Interviewer: The target is a MoaD family protein from Vulcanisaeta, and the binder is a nanobody. Both are numbered sequentially along the chains shown.

Target sequence: MRIKVKFFGDLYELVGAFRIELETPNGLSIRDLIDLISHTFNPKFAEAVLDGDGRLRGEYVVLVNGKAIEWLNGLATKLNDNDEVVFLPPAEGG

Starting nanobody, the first reference: QVQLVESGGGLVQAGGSLRLSCAASGRTFDIHGSGWFRQAQGKEREFVATINFRFDKLYYTNSVKGRFTISRDDATNTVYLQMNSLKPEDTAIYYCAAIDYILLADGDGAEKYDYWGQGTQVTVSS

Co-folded model of the target and the binder:
């Protein structure tokens, strides 16, 4: 399946691009996507967005097609073909 | 804004070689990949070759593998297509294209590219 991902603020700096597009196996979760981005681009990506217990840090928001994952299945949210994922820093982030 | 300018097209005999150049100008720091597409008269635009700048990953359409080589010179923001062993069926307008995002997939879809040059004609005579 094909997934689009956008990065802002410090996450843009860690990845080196505002936007990526990737082909993935079916059934990839948000947690799996974070791990894939970390292994592919910069291991500090997972450190930035996840705490020591593997939970999303409170200052970050993850959207799937404009909907926050808290309204879905959290980090276990499964992605579908042509989904767009956005990683947002805190509201004052540029 | 990114502008792409192709050069190096022309008329060549079958079995010959040409080197196409694609010079990028403007805000080039955000360009993460580039490719070559071609369009023969009466046909749809088709993928030829792409290069991913982040990982230096190259893809070619099957009909040009072993004959064409895509490369780039980061210092001059120029992407090249070296075309060897040219055949009459390689005759087409060749377009340079670029993207401002990192693609972790095959770059063979024209719809994935945001920036396009004006094209350069390549004609291969028998």
């Amino acid at each position: 399946m094909r997934i689009k991902v956008k990065f802002f603020g410090d996450l843009y700096e860690l990845v080196g691009a505002f936007r990526i597009e990737l082909e993935t196996p079916n059934g990839l979760s948000i947690r799996d996507l974070i791990d894939l981005i970390s292994h592919t681009f910069n291991p500090k990506f997972a450190e930035a967005v996840l705490d020591g217990d593997g939970r999303l840090r409170g200052e970050y928001v993850v959207l799937v097609n404009g909907k926050a994952i808290e309204w879905l299945n959290g980090l276990a949210t499964k992605l579908n073909d042509n989904d767009e994922v956005v990683f947002l820093p805190p509201a004052e982030g540029g | 804004q990114v502008q792409l300018v192709e050069s190096g097209g022309g008329l060549v005999q079958a079995g010959g070689s040409l080197r196409l150049s694609c010079a990028a100008s403007g805000r080039t720091f955000d360009i993460h990949g580039s490719g070559w597409f071609r369009q023969a008269q009466g046909k749809e635009r088709e993928f030829v070759a792409t290069i991913n700048f982040r990982f230096d990953k190259l893809y070619y359409t099957n009909s040009v593998k072993g004959r064409f080589t895509i490369s780039r010179d980061d210092a001059t923001n120029t992407v090249y297509l070296q075309m060897n062993s040219l055949k009459p069926e390689d005759t087409a307008i060749y377009y340079c294209a670029a993207i401002d995002y990192i693609l972790l997939a095959d770059g063979d879809g024209a719809e994935k590219y945001d920036y396009w040059g004006q094209g350069t004609q390549v004609t291969v005579s028998s």

Designer: The structures and the binding outcomes here are all computed estimates, drawn from predicted interfaces; none has been measured.

Interviewer: The first trial makes three mutations: Arg54 to Phe in CDR2, and Tyr101 to His and Ala105 to Met in CDR3. How does it fare?

Designer: Predicted binding is greatly reduced, so the starting design stays the reference. There, the binder's Arg54 side chain hydrogen-bonds to the backbone of target Val15 and lies against Phe41. Tyr101 rests on Arg19 and Glu21, with a hydrogen bond to Glu21, and Ala105 touches Glu23. With the mutations, the model finds no binding pose it trusts, so there are no new contacts to read. One likely factor is that Phe54 cannot make arginine's hydrogen bond, but the three changes are not separated.

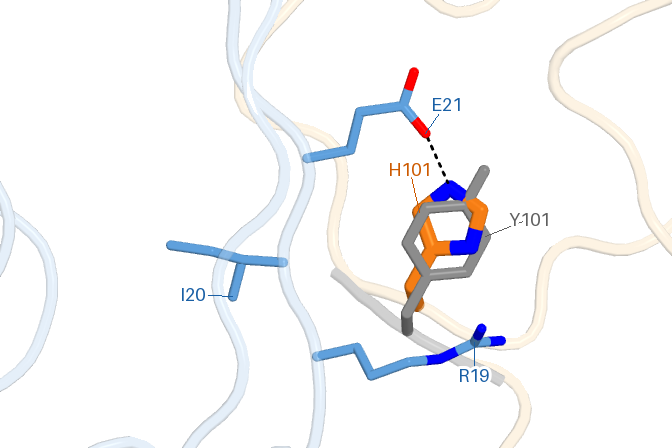
Tyr101 to His, with the old side chain in gray, the new one in orange and target residues Arg19, Ile20 and Glu21 in blue. Each close-up shows one of several predicted models, with close polar atoms joined by dashes; the description keeps to bonds found in a majority of the models.

Interviewer: The next trial changes Arg54 to Lys, Leu103 to Gln and Leu104 to Phe, the last two in CDR3. What is the prediction?

Designer: It is predicted to be severely damaging, and the reference is unchanged. In the reference, Leu103 lies against target Glu21. Leu104 pairs backbone to backbone with Glu21 and Glu23, while its side chain sits among Leu22, Thr40 and Phe41. The variant gives no dependable pose. Phe is bulkier than Leu and may not fit that greasy site, though Lys54 or Gln103 could equally be responsible.

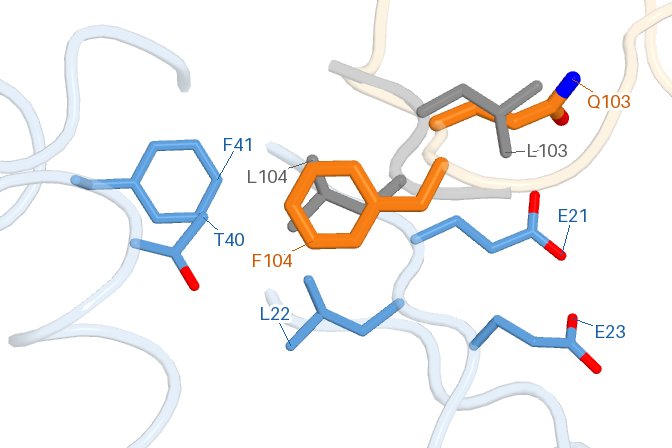
Leu104 to Phe and Leu103 to Gln, shown with target residues Glu21, Leu22, Glu23, Thr40 and Phe41.

Interviewer: Now three CDR3 mutations to the same reference: Asp100 to Lys, Leu103 to Ala and Ala105 to Gly. Does the interface hold?

Designer: No, the modelled interaction gets far weaker, and the starting design remains the reference. Its Asp100 forms a salt bridge with target Arg19, Leu103 covers part of Glu21, and Ala105 touches Glu23. None of these can be traced in the variant, whose placement is too uncertain. Lys100 probably repels Arg19, since both are positive. The shares of Ala103 and Gly105 stay unknown.

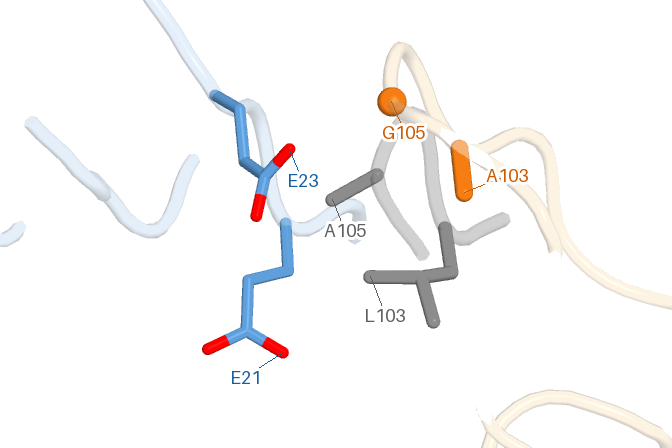
Ala105 to Gly and Leu103 to Ala, shown with target residues Glu21 and Glu23.

Interviewer: Ala105 to Gly comes up again, this time with Asp108 to Tyr, also in CDR3. What happens?

Designer: Predicted binding is improved, and this pair becomes the new reference. Gly105 makes only marginal contact with target Glu23, where Ala105 had rested against it. Residue 108 has no steady target contact before or after. The visible gain is at the binder's Lys112, also in CDR3, which now forms a salt bridge with Glu23. The smaller Gly105 may leave room for that, but the model does not show which mutation matters.

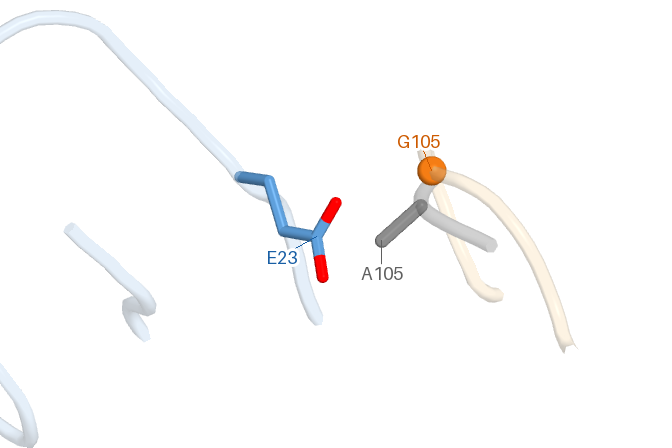
Ala105 to Gly, shown with target residue Glu23.

Interviewer: On that new reference, Asp100 becomes Ala and Tyr101 becomes Thr. How does the pair do?

Designer: It is expected to reduce affinity, clearly but not drastically, so the reference stays. Ala100 hardly meets target Arg19, and the salt bridge is gone, as expected when the negative charge is removed. Thr101 still touches Arg19 and Glu21, reaches Ile20, and swaps the hydrogen bond to Glu21 for one to Arg19. Elsewhere, Leu104 loses its backbone pairing with Glu23, and Lys112 moves its salt bridge from Glu23 to Glu21.

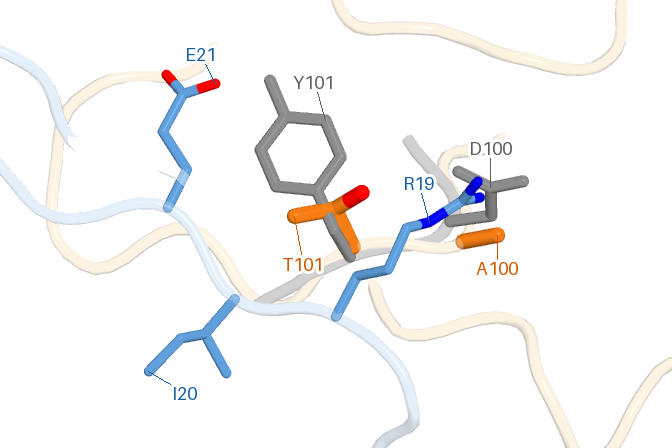
Tyr101 to Thr and Asp100 to Ala, shown with target residues Arg19, Ile20 and Glu21.

Interviewer: Same reference, different replacements: Asp100 to Arg, Tyr101 to His and Leu103 to Val. Where does the prediction land?

Designer: Much lower; the set is predicted to be strongly damaging and is not carried forward. The reference has Asp100 bridged to target Arg19, Tyr101 resting on Arg19 and Glu21, and Leu103 against Glu21. The model cannot place the variant reliably. Arg100 would set positive against positive at Arg19, a plausible cause, but His101 and Val103 change at the same time.

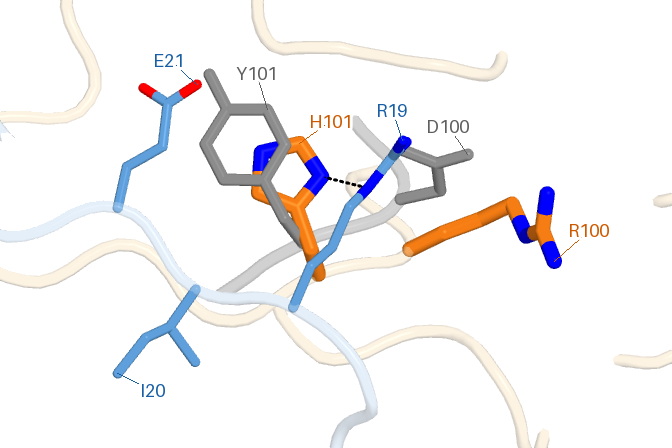
Tyr101 to His and Asp100 to Arg, shown with target residues Arg19, Ile20 and Glu21.

Interviewer: Next come Arg54 to Met, Leu104 to Tyr and Gly105 to Asn. What do they do?

Designer: Predicted binding falls sharply, and the reference is kept. Before the change, Arg54 hydrogen-bonds to the Val15 backbone, Leu104 sits among target Leu22, Thr40 and Phe41, and Gly105 lies at the edge of Glu23. Afterwards no pose is credible enough to interpret. Tyr104 is larger and more polar than Leu, so it may suit the greasy site poorly. Met54 and Asn105 remain possible culprits.

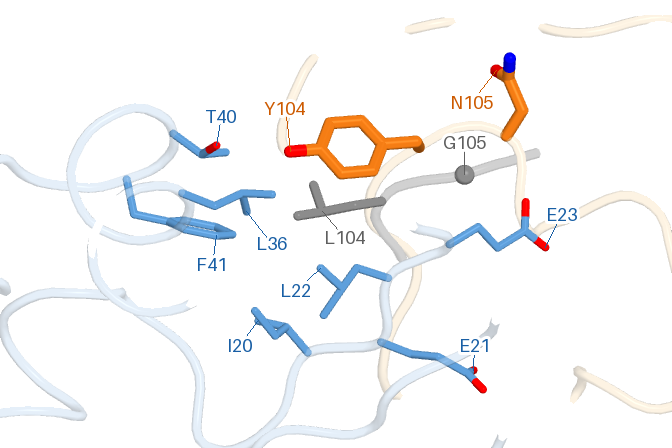
Leu104 to Tyr and Gly105 to Asn, laid onto the earlier design's pose, with target residues Ile20, Glu21, Leu22, Glu23, Leu36, Thr40 and Phe41.

Interviewer: Leu104 to Ile is paired with Phe29 to Ser in CDR1. Is that any different?

Designer: Yes, the pair is predicted to be advantageous and becomes the reference. Ile104 keeps the backbone pairing with target Glu21 and Glu23 and still packs against Leu22 and Phe41, though it gives up Thr40. That fits a swap between two greasy side chains of equal size. Position 29 has no steady target contact in either version. The backbone of the binder's Asp106 also gains a hydrogen bond to Glu23. None of this shows which mutation brings the improvement.

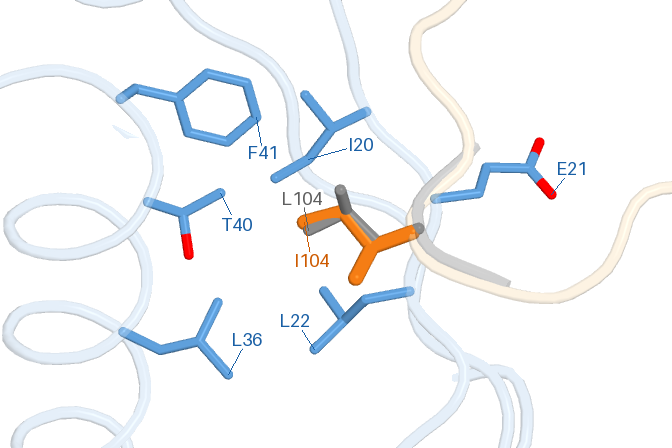
Leu104 to Ile, shown with target residues Ile20, Glu21, Leu22, Leu36, Thr40 and Phe41.

Interviewer: Now His32 to Gln in CDR1, Asp100 to Ile and Gly105 to Phe. How does the model respond?

Designer: The modelled interaction gets much weaker, so the reference stands. It has His32 against target Ala17, Asp100 bridged to Arg19 and Gly105 skimming Glu23. With the three replacements, the binding position can no longer be trusted. Ile100 has no charge to offer Arg19, which probably costs something. Phe105 is also a big addition where Gly sits, and the trial cannot apportion the loss.

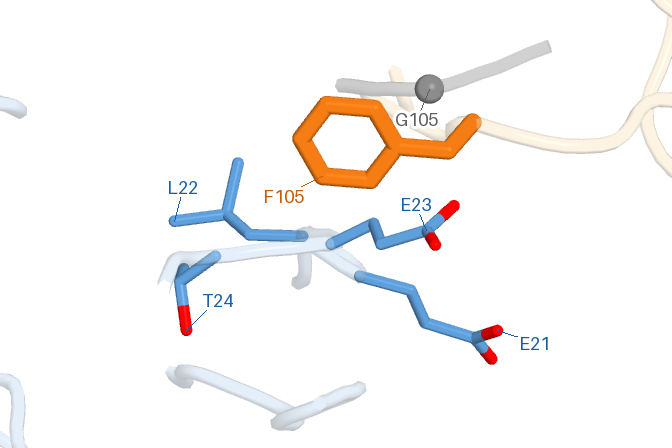
Gly105 to Phe, shown with target residues Glu21, Leu22, Glu23 and Thr24.

Interviewer: The following trial takes Phe55 to Tyr in CDR2, Tyr101 to Phe and Leu103 to Arg. What is expected?

Designer: A large loss of affinity, and no change of reference. In the reference, Phe55 packs against target Thr40 and Phe41. Tyr101 touches Arg19 and Glu21 and, in this version, hydrogen-bonds to Arg2. Leu103 lies on Glu21. The variant leaves no reliable contacts to compare. Phe101 lacks the hydroxyl of Tyr and so cannot keep that hydrogen bond, but Tyr55 and Arg103 may matter as much.

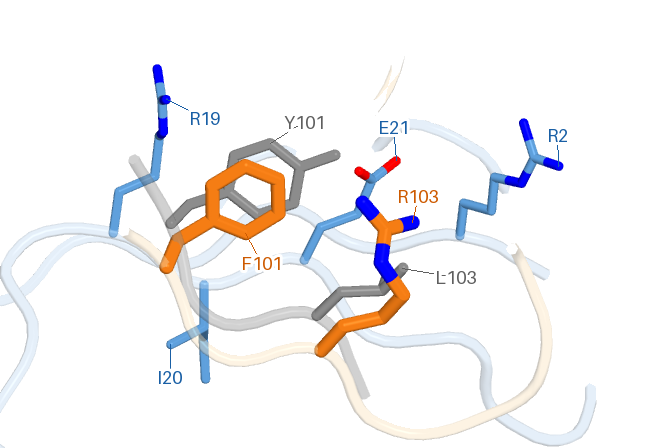
Tyr101 to Phe and Leu103 to Arg, shown with target residues Arg2, Arg19, Ile20 and Glu21.

Interviewer: Leu58 to Thr in CDR2 is combined with Gly107 to Glu and Gly109 to Asn in CDR3. What comes of it?

Designer: Predicted binding is improved, and the trio is carried forward as the reference. None of the three positions touches the target steadily, before or after. Changes appear around them instead. The Arg54 side chain gains a hydrogen bond to the backbone of target Phe41 but no longer packs on that residue. The backbones of Ile104 and Gly105 gain hydrogen bonds to Arg2, while Tyr101 loses its bond to Arg2 and Asp106 its bond to Glu23. These mixed shifts do not explain the gain.

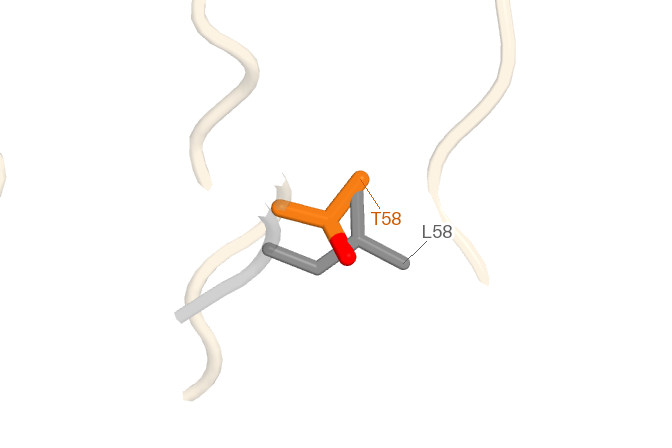
Leu58 to Thr, with no target residue close enough to be drawn.

Interviewer: Position 104 returns, with Ile104 to Leu beside Leu103 to Arg. Does it matter?

Designer: Considerably: the pair is predicted to be highly damaging, and the reference keeps Ile104 and Leu103. There, Ile104 packs on target Leu22 and Phe41 and makes backbone hydrogen bonds to Arg2 and Glu21, while Leu103 rests on Glu21. The model offers no firm pose for the variant. Leu104 served in earlier references, so Arg103 is the likelier problem, perhaps because a charged side chain replaces a greasy one. That remains an inference.

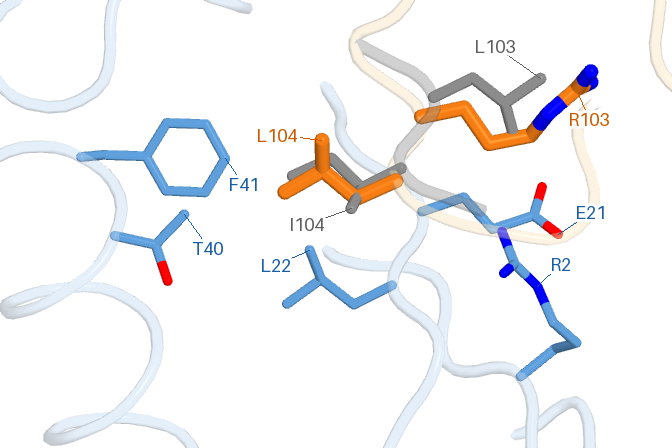
Ile104 to Leu and Leu103 to Arg, shown with target residues Arg2, Glu21, Leu22, Thr40 and Phe41.

Interviewer: Asp106 to Gly and Glu107 to Arg, both in CDR3, are next. What does the model say?

Designer: Predicted binding is greatly reduced, and the reference is retained. This time the pose can be read. Asp106 had sat near target Glu21, like charge beside like, and Gly106 now only grazes Arg2 and Glu23. Residue 107 stays clear of the target. Arg54 regains a hydrogen bond to the Val15 backbone and Asp114, in CDR3, bridges to Arg19, while Lys112 stops packing on Glu21. Those contacts do not account for so large a drop.

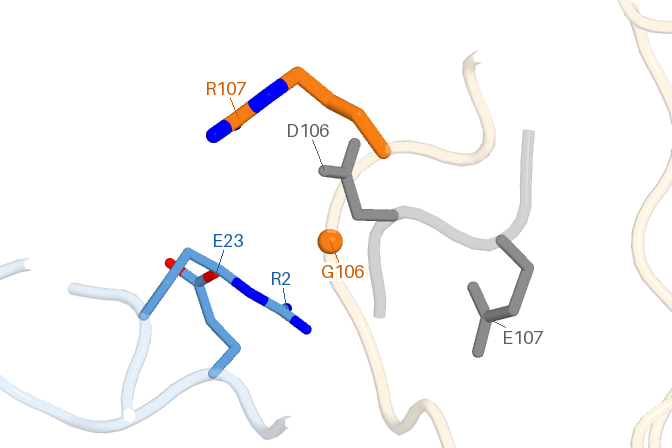
Asp106 to Gly and Glu107 to Arg, shown with target residues Arg2 and Glu23.

Interviewer: What about Tyr101 to Glu together with Gly105 to Gln?

Designer: Together they are predicted to be very damaging, and the reference does not move. It has Tyr101 packed on target Arg19 and Glu21, and the backbone of Gly105 hydrogen-bonded to Arg2. The altered complex has no trustworthy arrangement. Glu101 would bring a negative charge close to Glu21, which may repel it, although Arg19 is also near. Gln105 cannot be cleared of blame.

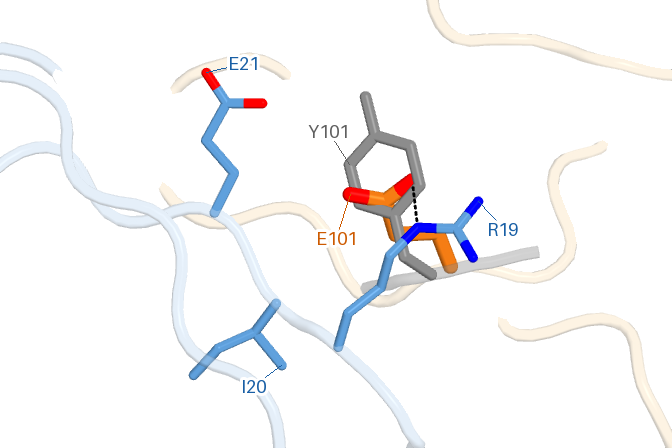
Tyr101 to Glu, shown with target residues Arg19, Ile20 and Glu21.

Interviewer: Ile102 to Thr and Leu103 to Pro change two neighbors in CDR3. With what effect?

Designer: A steep drop in predicted affinity, leaving the reference as it was. Ile102 is central there: its side chain packs on target Ala17, Ile20 and Phe41, and its backbone pairs with Arg19 and Glu21. Leu103 covers Glu21. No convincing pose survives the change. Thr102 is smaller and more polar, so it probably fills the greasy site less well. Pro103 may add its own harm.

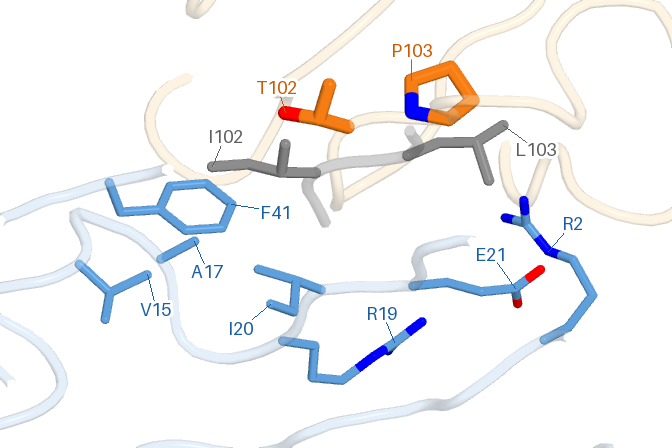
Ile102 to Thr and Leu103 to Pro, laid onto the earlier design's pose, with target residues Arg2, Val15, Ala17, Arg19, Ile20, Glu21 and Phe41.

Interviewer: The next pair is Asp106 to Val and Lys112 to Arg. Is it accepted?

Designer: It is not; the modelled interaction gets far weaker. In the reference, Lys112 forms a salt bridge with target Glu21 and packs on it, despite lying near the positive Arg2. Asp106 sits close to Glu21. The variant's pose is too doubtful to show what replaces them. Arg112 keeps the positive charge, so charge alone does not explain the result, and Val106 may be the cause.

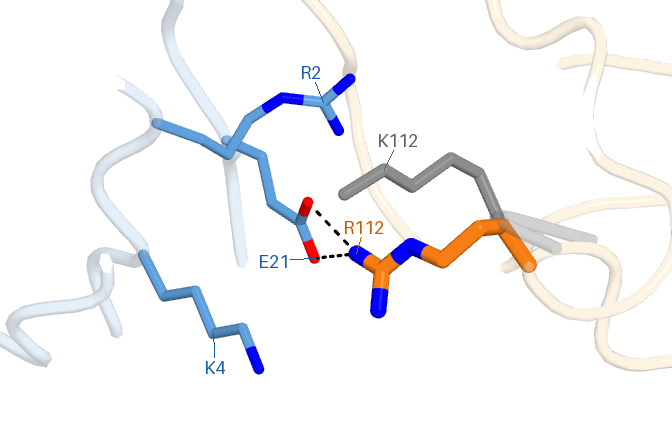
Lys112 to Arg, shown with target residues Arg2, Lys4 and Glu21.

Interviewer: Three Asp residues become Glu in one trial: Asp30 in CDR1, and Asp100 and Asp114 in CDR3. How is that received?

Designer: The trio is expected to enhance affinity and becomes the reference. Asp30 had no steady contact, whereas Glu30 packs on target Tyr12 and hydrogen-bonds to it. At Arg19 the roles switch: Asp100 held the salt bridge and Asp114 was marginal, but now Glu114 holds it and Glu100 is marginal. Glu is longer than Asp with the same charge, which may help positions 30 and 114 reach. The separate contributions are unresolved.

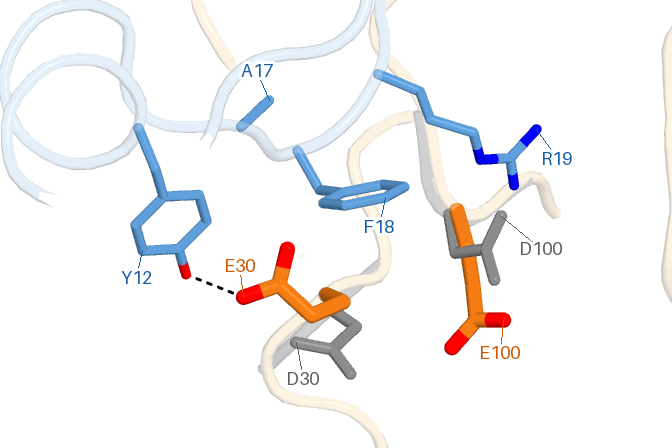
Asp30 to Glu and Asp100 to Glu, shown with target residues Tyr12, Ala17, Phe18 and Arg19.

Interviewer: And Tyr101 to Lys with Ile102 to Leu?

Designer: Predicted binding is reduced severely, so the reference holds. Its Tyr101 packs on target Arg19 and Glu21, and Ile102 on Ala17, Ile20 and Phe41, with backbone pairing to Arg19 and Glu21. The model has no confidence in where the variant sits. Lys101 may be repelled by Arg19, but Leu102 changes the shape of a central greasy contact too.

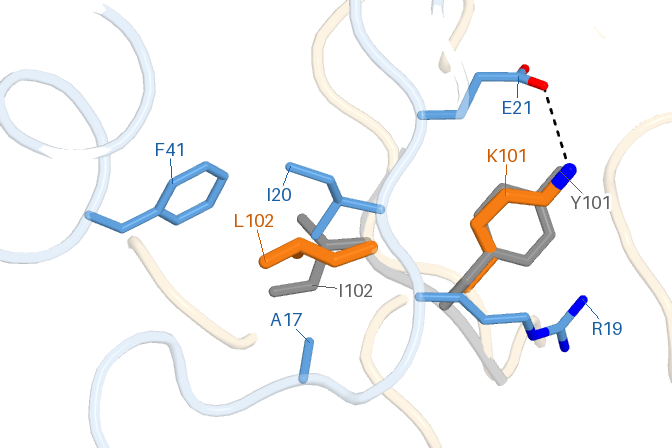
Ile102 to Leu and Tyr101 to Lys, shown with target residues Ala17, Arg19, Ile20, Glu21 and Phe41.

Interviewer: Which design stands as the best overall?

Designer: The current reference, which carries the three Asp to Glu mutations on top of the earlier accepted ones. It is predicted to bind far better than the starting design.

Best design: QVQLVESGGGLVQAGGSLRLSCAASGRTSEIHGSGWFRQAQGKEREFVATINFRFDKTYYTNSVKGRFTISRDDATNTVYLQMNSLKPEDTAIYYCAAIEYILIGDEYNAEKYEYWGQGTQVTVSS

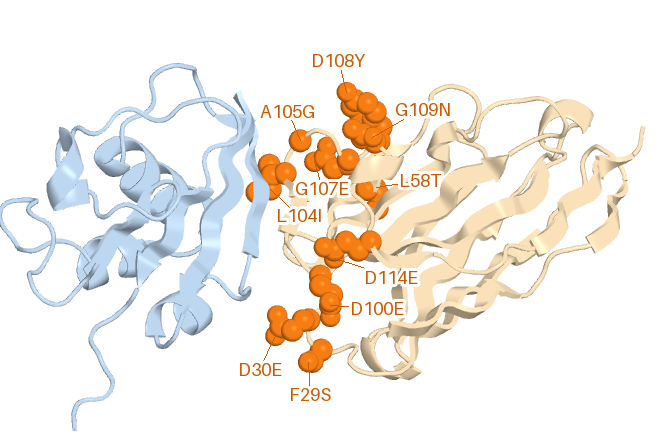
The whole final complex, with the target in pale blue, the binder in pale orange and the side chains that differ from the start as orange spheres.

Interviewer: What does this target want from a binder?

Designer: The predictions favor a CDR3 that lies along target residues Arg19 to Glu23, with greasy side chains at its center. Ile102 fills the site by Ala17, Ile20 and Phe41, and neither Thr nor Leu is accepted there in the combinations tried. Position 104 wants a mid-sized greasy residue: Leu and Ile both appear in references, while the trials with Phe or Tyr fail. Leu103 is best kept, since every trial replacing it fails. So does every trial replacing Tyr101, which suggests its ring and hydroxyl both count.

Charge matters around them. Arg19 favors a negative partner, from position 100 or 114, and positive residues at 100 are best avoided. Lys112 suits Glu21, and Glu30 adds Tyr12. Gly105 looks preferable to larger side chains. In CDR2, Arg54 and Phe55 are worth keeping, as is His32 in CDR1. Asp106 also seems worth keeping, though its contacts do not say why.

Every trial combines mutations, so these are leanings, not isolated effects. The gains that come with changes at positions 29, 58, 107, 108 and 109, away from steady target contact, remain unexplained.